Mutating an antibody Fv against a HigB family toxin

The target is a HigB family toxin from a type II toxin-antitoxin system of Bacteroidota.

Target sequence: MIIVNQRLVDEFSFKNASTRRSLATWRKITEEAIWKKKLDVIKSFPNAKMLANNRARFEIIHNKFRLIGQIYYDQKIVEIRFIGTHNEYDKIDPSTV

Starting Fv, numbered sequentially along each chain: VH: QVQLQQSGPGLVKPSQTLSLTCGISGDSITSSGSDWNWLRQSPSRGLEWLGRTVKYYKFVNDYAVSMKSRITINPDTSRNQFSLQLNSVTPEDTAVYYCARYSFKSTGSTLEIDMVWGRGTLVTVSS VL: QSVLTQPPSASGTPGQRVTISCSGSSSNTDIAGPNWYQQVPGKPPKLLIYYIRLRPSGVSDRFSGSKSGTSASLAISGLQSEDEADYYCEAWDVRGSEWVFGGGTKLTVL

Backbone model:
């Protein structure tokens, strides 16, 4: 998959050094994957949750941080929409960010 | 349909501030899918990205590492424009300066991408 | 000097396939989402490819992009005289948290 807005992840990992390794692993798995359907996302990330509007929530460091990507299956794109702590995630609408 | 209109002086003296403005027609500076960029081009250094302003929740500014100490990009929502200020210029800042709109718009199933450039403004830094 | 290295020139004849490379200046430089631009003399650059292989509307399918490790390539198939231009790669430099350009490649159509 191609990652769009990867800078949001890079900025977050710069500010949150403990996330750098986990975000690098997430990035590598995502870049190497080809997702054609929701099941393929779960095969890559078994703890991911599929959301409305072709979005997925990914867990970073045992669900301490959450990443929302919007998936464009035909274009093979993952657009980063949100990354933050669990508490920050609870304050947003994951379907509209 | 989207057009970018650059304005500003073409000659600036060393140690002064370079100031350029980019007017926007056919889109809004507050558009959630659009990034508003400044770039420059010179024979000696080629193309350089200087920075951007973009509205997510609020305006976020990002600058090239080499420019961070001297650069400011200001959005102006009331005039639908954005400006570049580059302080303490030297002859090495002589370049053609471009503003550019980078657009990412989702239709839900398709991400559409477009890029629009201003015509460029030659800025000469000389005594 | 540039974080991204491109050959300074390339050439081909009409109908041929030409590739232009773009690579990080070191093995530890991570190149994310390379974009490609075409610049005809006297005009602003034009986006050809974004994020490795994606084409904006109105860009010919003769232009394609690919990436392998820290190296990326622009390919131009069915070369035409109108393809004579300067070509630039642009990538996100993770170390500096900024967009950086390659030095450009002047393509000559013989």
């Amino acid at each position: 998959m191609i990652i769009v807005n990867q800078r949001l992840v890079d900025e977050f990992s710069f500010k949150n050094a403990s996330t750098r390794r986990s975000l690098a692993t997430w990035r590598k798995i995502t870049e190497e994957a080809i997702w054609k359907k929701k099941l393929d996302v779960i095969k890559s990330f078994p703890n991911a949750k599929m959301l409305a509007n072709n979005r997925a929530r990914f867990e970073i460091i045992h669900n301490k941080f959450r990443l929302i990507g919007q998936i464009y299956y035909d274009q093979k794109i993952v657009e980063i929409r949100f990354i933050g702590t669990h508490n920050e995630y609870d304050k947003i609408d994951p379907s509209t960010v | 349909q989207v057009q970018l209109q650059q304005s500003g002086p073409g000659l600036v003296k060393p140690s002064q501030t370079l100031s350029l403005t980019c007017g926007i027609s056919g889109d809004s500076i507050t558009s959630s899918g659009s990034d508003w960029n400044w770039l420059r081009q010179s024979p000696s250094r080629g193309l350089e990205w200087l920075g951007r302003t973009v509205k997510y929740y609020k305006f976020v500014n990002d600058y090239a590492v080499s420019m961070k100490s001297r650069i400011t990009i200001n959005p102006d929502t009331s005039r639908n424009q954005f400006s570049l200020q580059l302080n303490s210029v030297t002859p090495e800042d002589t370049a053609v300066y471009y503003c550019a709109r980078y657009s990412f718009k989702s239709t839900g199933s398709t991400l559409e991408i477009d890029m629009v450039w201003g015509r460029g403004t030659l800025v000469t830094v000389s005594s | 000097q540039s974080v991204l290295t491109q050959p300074p020139s390339a050439s081909g004849t009409p109908g041929q396939r030409v590739t232009i490379s773009c690579s990080g200046s070191s093995s530890n430089t991570d190149i994310a989402g390379p974009n490609w631009y075409q610049q005809v003399p006297g005009k602003p650059p034009k986006l050809l490819i974004y994020y490795i292989r994606l084409r904006p509307s109105g860009v010919s399918d003769r232009f394609s992009g690919s990436k392998s490790g820290t190296s990326a390539s622009l390919a131009i198939s069915g070369l035409q005289s109108e393809d004579e231009a300067d070509y630039y790669c642009e990538a996100w430099d993770v170390r500096g948290s900024e967009w950086v350009f390659g030095g450009g490649t002047k393509l000559t159509v013989l």

All structures and binding effects here come from computation, not from measurement.

The first trial is L:Y51D in CDR-L2 (H: and L: mark the antibody's heavy and light chains; target residues have no prefix). The tyrosine packs against I2 on a target strand. The mutation is predicted to weaken binding, so the starting design remains the incumbent, or best so far. The variant has no reliable pose, but a small, charged aspartate is probably a poor substitute for an aromatic ring beside a hydrophobic side chain.

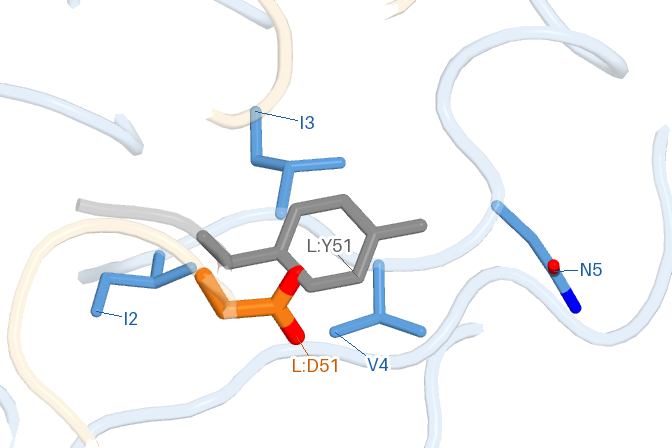
L:Y51D overlaid on the starting pose near I2 and V4, with the old side chain gray, the new one orange and target residues blue. Only one of the repeated predictions is pictured each time, with dashes for its possible hydrogen bonds; the description keeps to bonds found in a majority of the models.

Trial 2, L:R53N+L:L54N, changes CDR-L2 residues that rest on I2 and I77, respectively. This variant is predicted to bind worse and cannot be placed with confidence. Two short amides may cover those isoleucines less well, though the pair does not reveal which mutation is responsible.

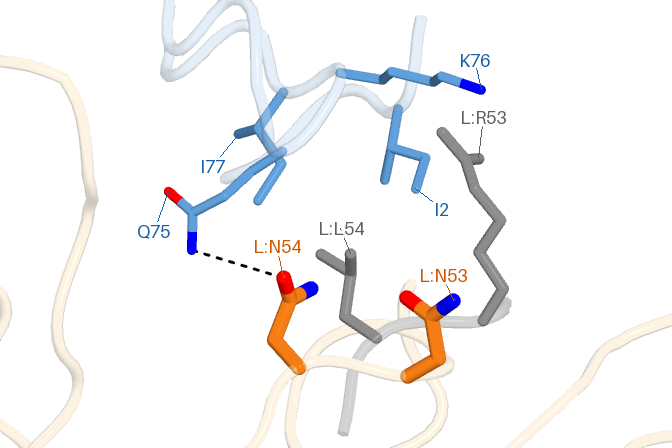
L:R53N+L:L54N with I2, Q75 and I77.

Trial 3 is L:A32D, at a CDR-L1 alanine that only grazes Q6 on a target helix. It is predicted to weaken binding. There is no dependable pose to inspect, but an added negative charge may be unwelcome near a helical surface that carries D10 and E31.

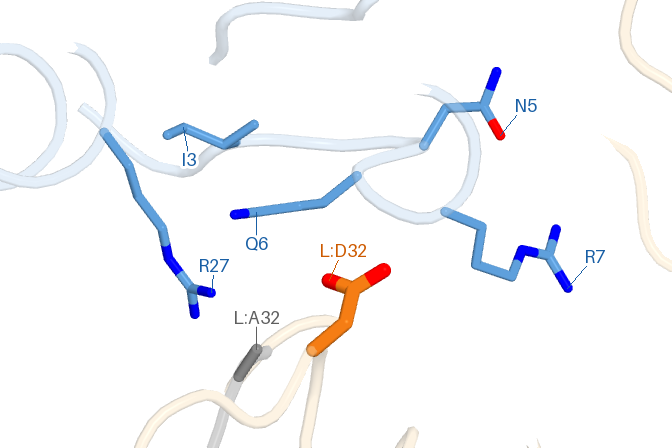
L:A32D with Q6, R7 and R27.

Trial 4 makes H:F104H+H:S109T in CDR-H3, where the phenylalanine packs on V4 and the serine brushes Y72 and Q75. The pair is predicted to strengthen binding and becomes the incumbent. Histidine keeps the V4 contact, packs against N5 and E79, and hydrogen-bonds to E79, while threonine stays peripheral. A ring with polar atoms plausibly suits this mixed surface, although neither mutation is tested alone.

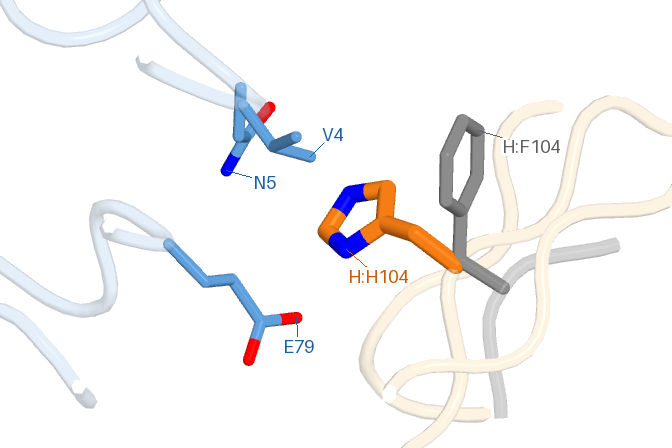
H:F104H with V4, N5 and E79.

Trial 5 combines H:T110I+L:A32K+L:L54N+L:V94S. H:T110 lightly touches Y72 and Q75, L:A32 grazes Q6, L:L54 now packs on I2 and I77, and L:V94 in CDR-L3 just reaches D10. The combination is predicted to bind better, and all four mutations are carried forward.

L:K32 packs on Q6 and forms a salt bridge with E31, which fits the idea that aspartate brought the less suitable charge. L:N54 hydrogen-bonds to Q75 and L:S94 to D10, while H:I110 remains marginal. Elsewhere, H:D62 gains packing on R7, L:I52 on I2, and the H:G108 backbone bonds to target N54, but H:H104 loses N5 and E79. The new polar pairings may outweigh that loss. L:L54N also appeared in trial 2, a reminder that a group's outcome is no verdict on each member.

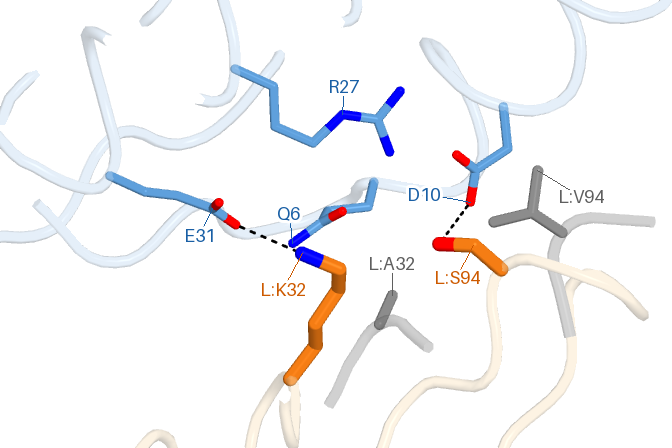
L:A32K+L:V94S with Q6, D10, R27 and E31.

Trial 6 is L:D30S+L:G33N+L:Y51Q+L:N54R. In the incumbent, L:D30 lies near the like-charged E31, L:G33 has no steady contact, L:Y51 packs on I2 and V4, and L:N54 bonds to Q75. The set is predicted to weaken binding greatly, and no trustworthy pose emerges. Any relief from removing the aspartate may be swamped by losing the tyrosine ring and the asparagine's hydrogen bond.

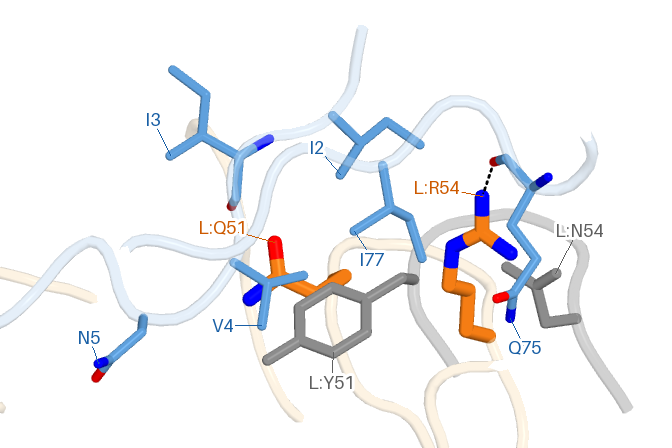
L:Y51Q+L:N54R with I2, V4, Q75 and I77.

Trial 7, L:G33A+L:Y51R+L:R53K+L:N54W, revisits three of those positions and adds L:R53, which now only skims I2, Q75 and K76. The design is predicted to bind far worse, again without a reliable pose. Arginine is large but lacks tyrosine's aromatic face for I2 and V4, and tryptophan may crowd the space by Q75.

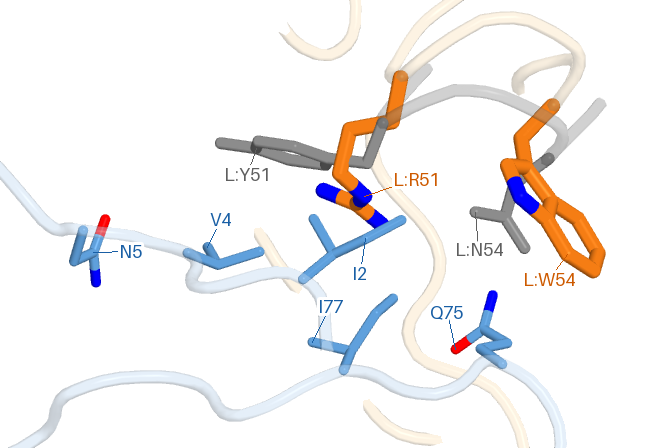
L:Y51R+L:N54W with I2, V4, Q75 and I77.

Trial 8 makes H:S106Y+H:G108S+L:Y51H+L:S94Y. H:S106 packs on and hydrogen-bonds to Y72, the H:G108 backbone bonds to N54 in a target loop, L:Y51 covers I2 and V4, and L:S94 bonds to D10. Together these are predicted to weaken binding sharply, leaving the pose uncertain. Tyrosines may be too bulky where serines make close hydrogen bonds, and the loop may need glycine's flexibility, but the replacement of L:Y51 could also account for the result.

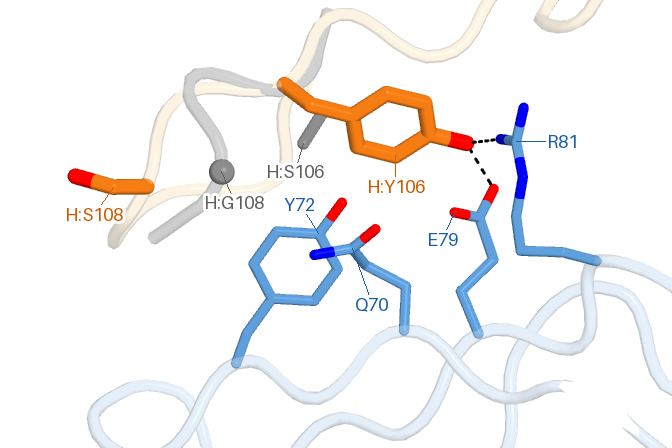
H:S106Y+H:G108S with Q70, Y72, E79 and R81.

Trial 9 is H:I110M+H:L111I+L:K32H+L:Y51G. H:I110 is marginal, whereas H:L111 packs among V4, Y72 and I77 and bonds to Q75 through its backbone. L:K32 pairs with E31, and L:Y51 lies on I2 and V4. This variant is predicted to bind much worse and has no credible placement. Glycine removes the ring altogether, mostly neutral histidine is a poor salt-bridge partner, and isoleucine branches differently from leucine, so several contacts probably suffer at once.

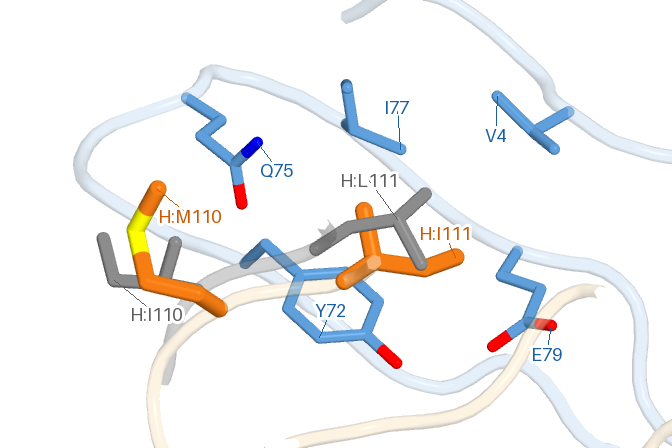
H:I110M+H:L111I with V4, Y72, Q75 and I77.

Trial 10, L:W92Y+L:W99T, replaces two CDR-L3 tryptophans. L:W92 packs on Q6 and R7 and hydrogen-bonds to D10, while L:W99 has no steady contact. The pair is predicted to strengthen binding and forms the new incumbent. L:Y92 keeps those interactions and also packs on D10, and L:T99 lightly touches R7. Smaller side chains may let the loop settle against the helix, though the credit cannot be divided.

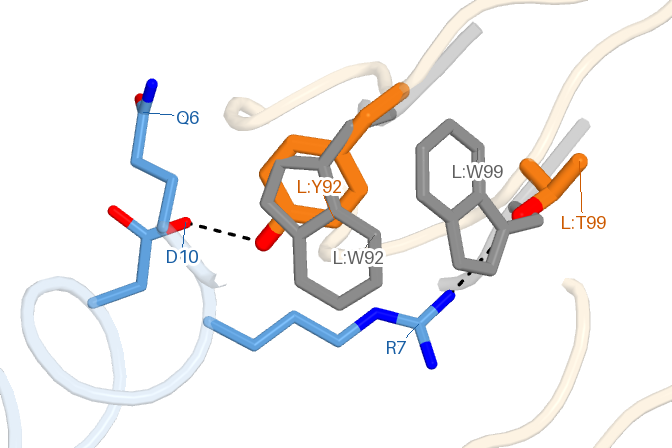
L:W92Y+L:W99T with Q6, R7 and D10.

Trial 11 makes L:I52Y+L:N54H, where the isoleucine packs on I2 and the asparagine both packs on and bonds to Q75. The result is predicted to bind worse. Both new rings keep the packing, but the Q75 hydrogen bond disappears, as do a salt bridge between H:D62 and R7 and the bond from L:S94 to D10. The added bulk may shift the Fv enough to disturb distant polar contacts.

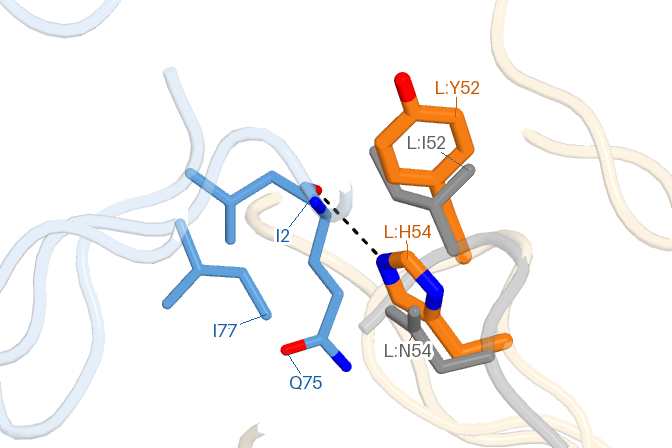
L:I52Y+L:N54H with I2, Q75 and I77.

Trial 12 is H:H104K+H:L111I+L:S97D+L:T99E. H:H104 packs on V4, and H:L111 on V4, Y72 and I77. L:S97 grazes R7 and D10, and L:T99 grazes R7. These mutations are predicted to weaken binding substantially. H:K104 gains a salt bridge with E79 but leaves V4, and H:I111 keeps Y72 and its backbone bond to Q75 but loses V4 and I77. L:D97 sits near the like-charged E11, and L:E99 finds no partner. H:T109 gains hydrogen bonds to Y73 and D74, while contacts to R7, L8 and Y72 are lost elsewhere. The new polar bonds apparently cannot make up for the lost hydrophobic packing and added repulsion.

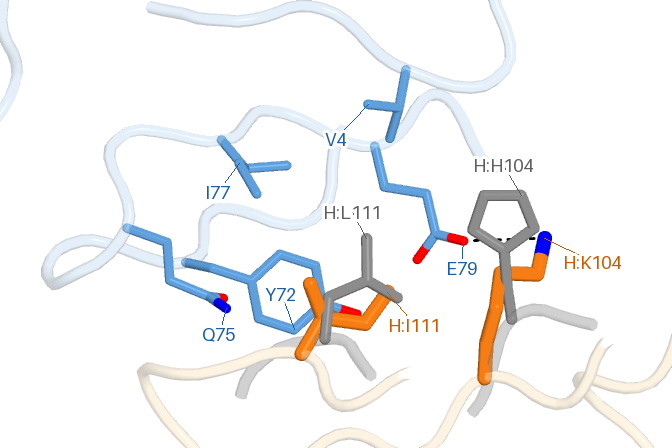
H:H104K+H:L111I with V4, Y72, I77 and E79.

Trial 13, L:Y50N+L:T99V, alters a framework tyrosine that barely reaches Q75 and the threonine that brushes R7. It is predicted to bind far worse. Neither new residue holds a steady contact. H:Y56 gains a bond to R7 and H:L111 gains packing on E79, but H:L111 and L:Y51 both leave I77, and L:I52 leaves I2. The old residues' own slight contacts hardly explain so large a drop; perhaps L:Y50 braces the loops over the hydrophobic patch.

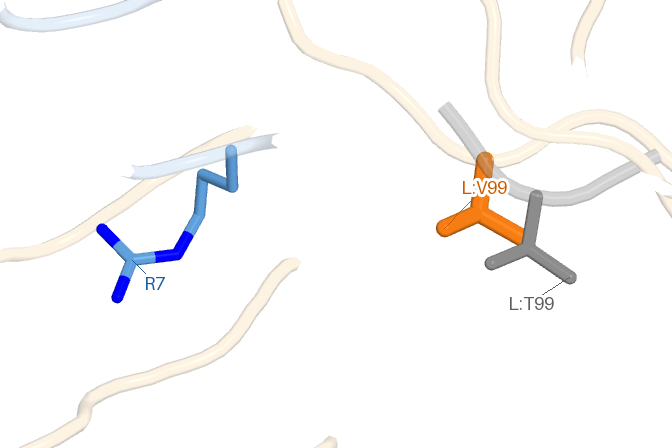
L:T99V with R7.

Trial 14 makes L:N54K+L:S94R, replacing the hydrogen-bond partners of Q75 and D10. The pair is predicted to weaken binding. L:R94 forms a salt bridge with D10 and bonds to Q6, but also presses against the positively charged R27, while L:K54 loses steady contact. H:S32 gains a bond to R81, H:L111 trades I77 for E79, and the contacts of H:D62 with R7 by salt bridge and of L:I52 with I2 are lost. These long, charged side chains probably disrupt more than they add.

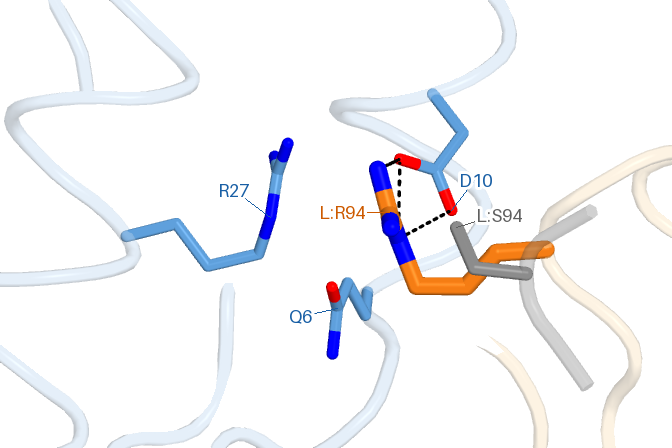
L:S94R with Q6, D10 and R27.

Trial 15 is H:Y57L, at a CDR-H2 tyrosine with no steady target contact. It is predicted to strengthen binding and is kept. The leucine makes no steady contact either, but its neighbor H:Y56 now packs on F82 and hydrogen-bonds to the backbone of I83, while L:K32 comes near the like-charged R27. The benefit seems indirect, with leucine perhaps freeing H:Y56 to reach the strand.

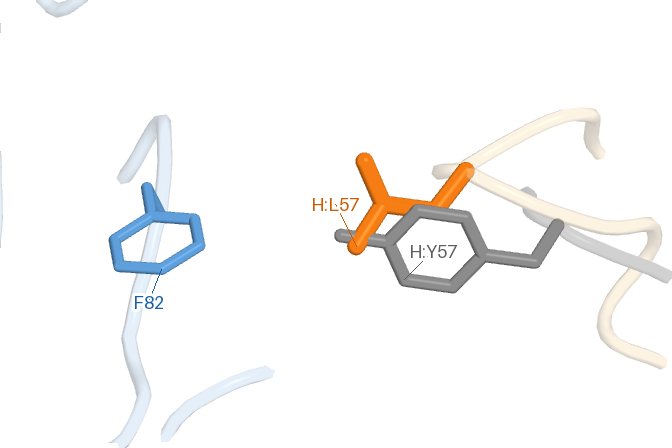
H:Y57L with F82.

That design is the best overall. It carries H:Y57L+H:F104H+H:S109T+H:T110I+L:A32K+L:L54N+L:W92Y+L:V94S+L:W99T, has a confidently modelled interface, and is predicted to bind far better than the start.

Final Fv: VH: QVQLQQSGPGLVKPSQTLSLTCGISGDSITSSGSDWNWLRQSPSRGLEWLGRTVKYLKFVNDYAVSMKSRITINPDTSRNQFSLQLNSVTPEDTAVYYCARYSHKSTGTILEIDMVWGRGTLVTVSS VL: QSVLTQPPSASGTPGQRVTISCSGSSSNTDIKGPNWYQQVPGKPPKLLIYYIRNRPSGVSDRFSGSKSGTSASLAISGLQSEDEADYYCEAYDSRGSETVFGGGTKLTVL

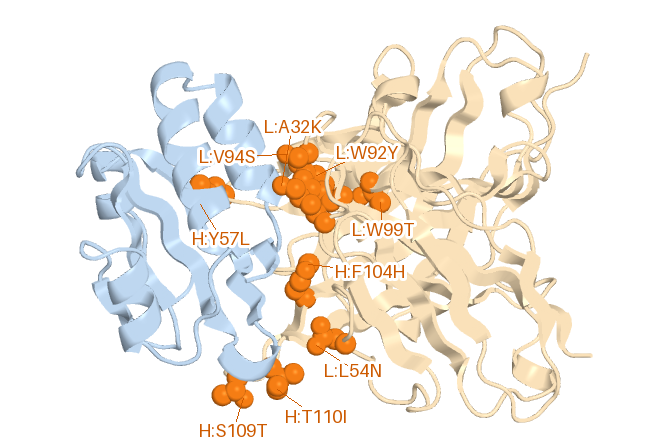
The whole final complex, with the target pale blue, the Fv pale orange and side chains that differ from the start as orange spheres.

The predictions favor a binder that covers the target's strand residues I2, V4, Y72 and I77 with well-fitted rings and aliphatic side chains: tyrosine at L:51, isoleucine at L:52, histidine at H:104 and leucine at H:111. H:Y56 extends this cover to L8 and F82. Around that core they favor compact hydrogen-bonding groups, with H:S106 at Y72, the H:G108 backbone at target N54, L:N54 at Q75 and L:S94 at D10. On the helices, L:Y92 lies against Q6, R7 and D10, while L:K32 pairs with E31 and H:D62 with R7.

They disfavor replacing L:Y51 and placing an acid at L:32. With less certainty, since the mutations came in groups, they also disfavor isoleucine at H:111, bulky residues at L:54 or L:94, extra acids in CDR-L3, loss of L:Y50, and salt bridges gained at the expense of hydrophobic packing.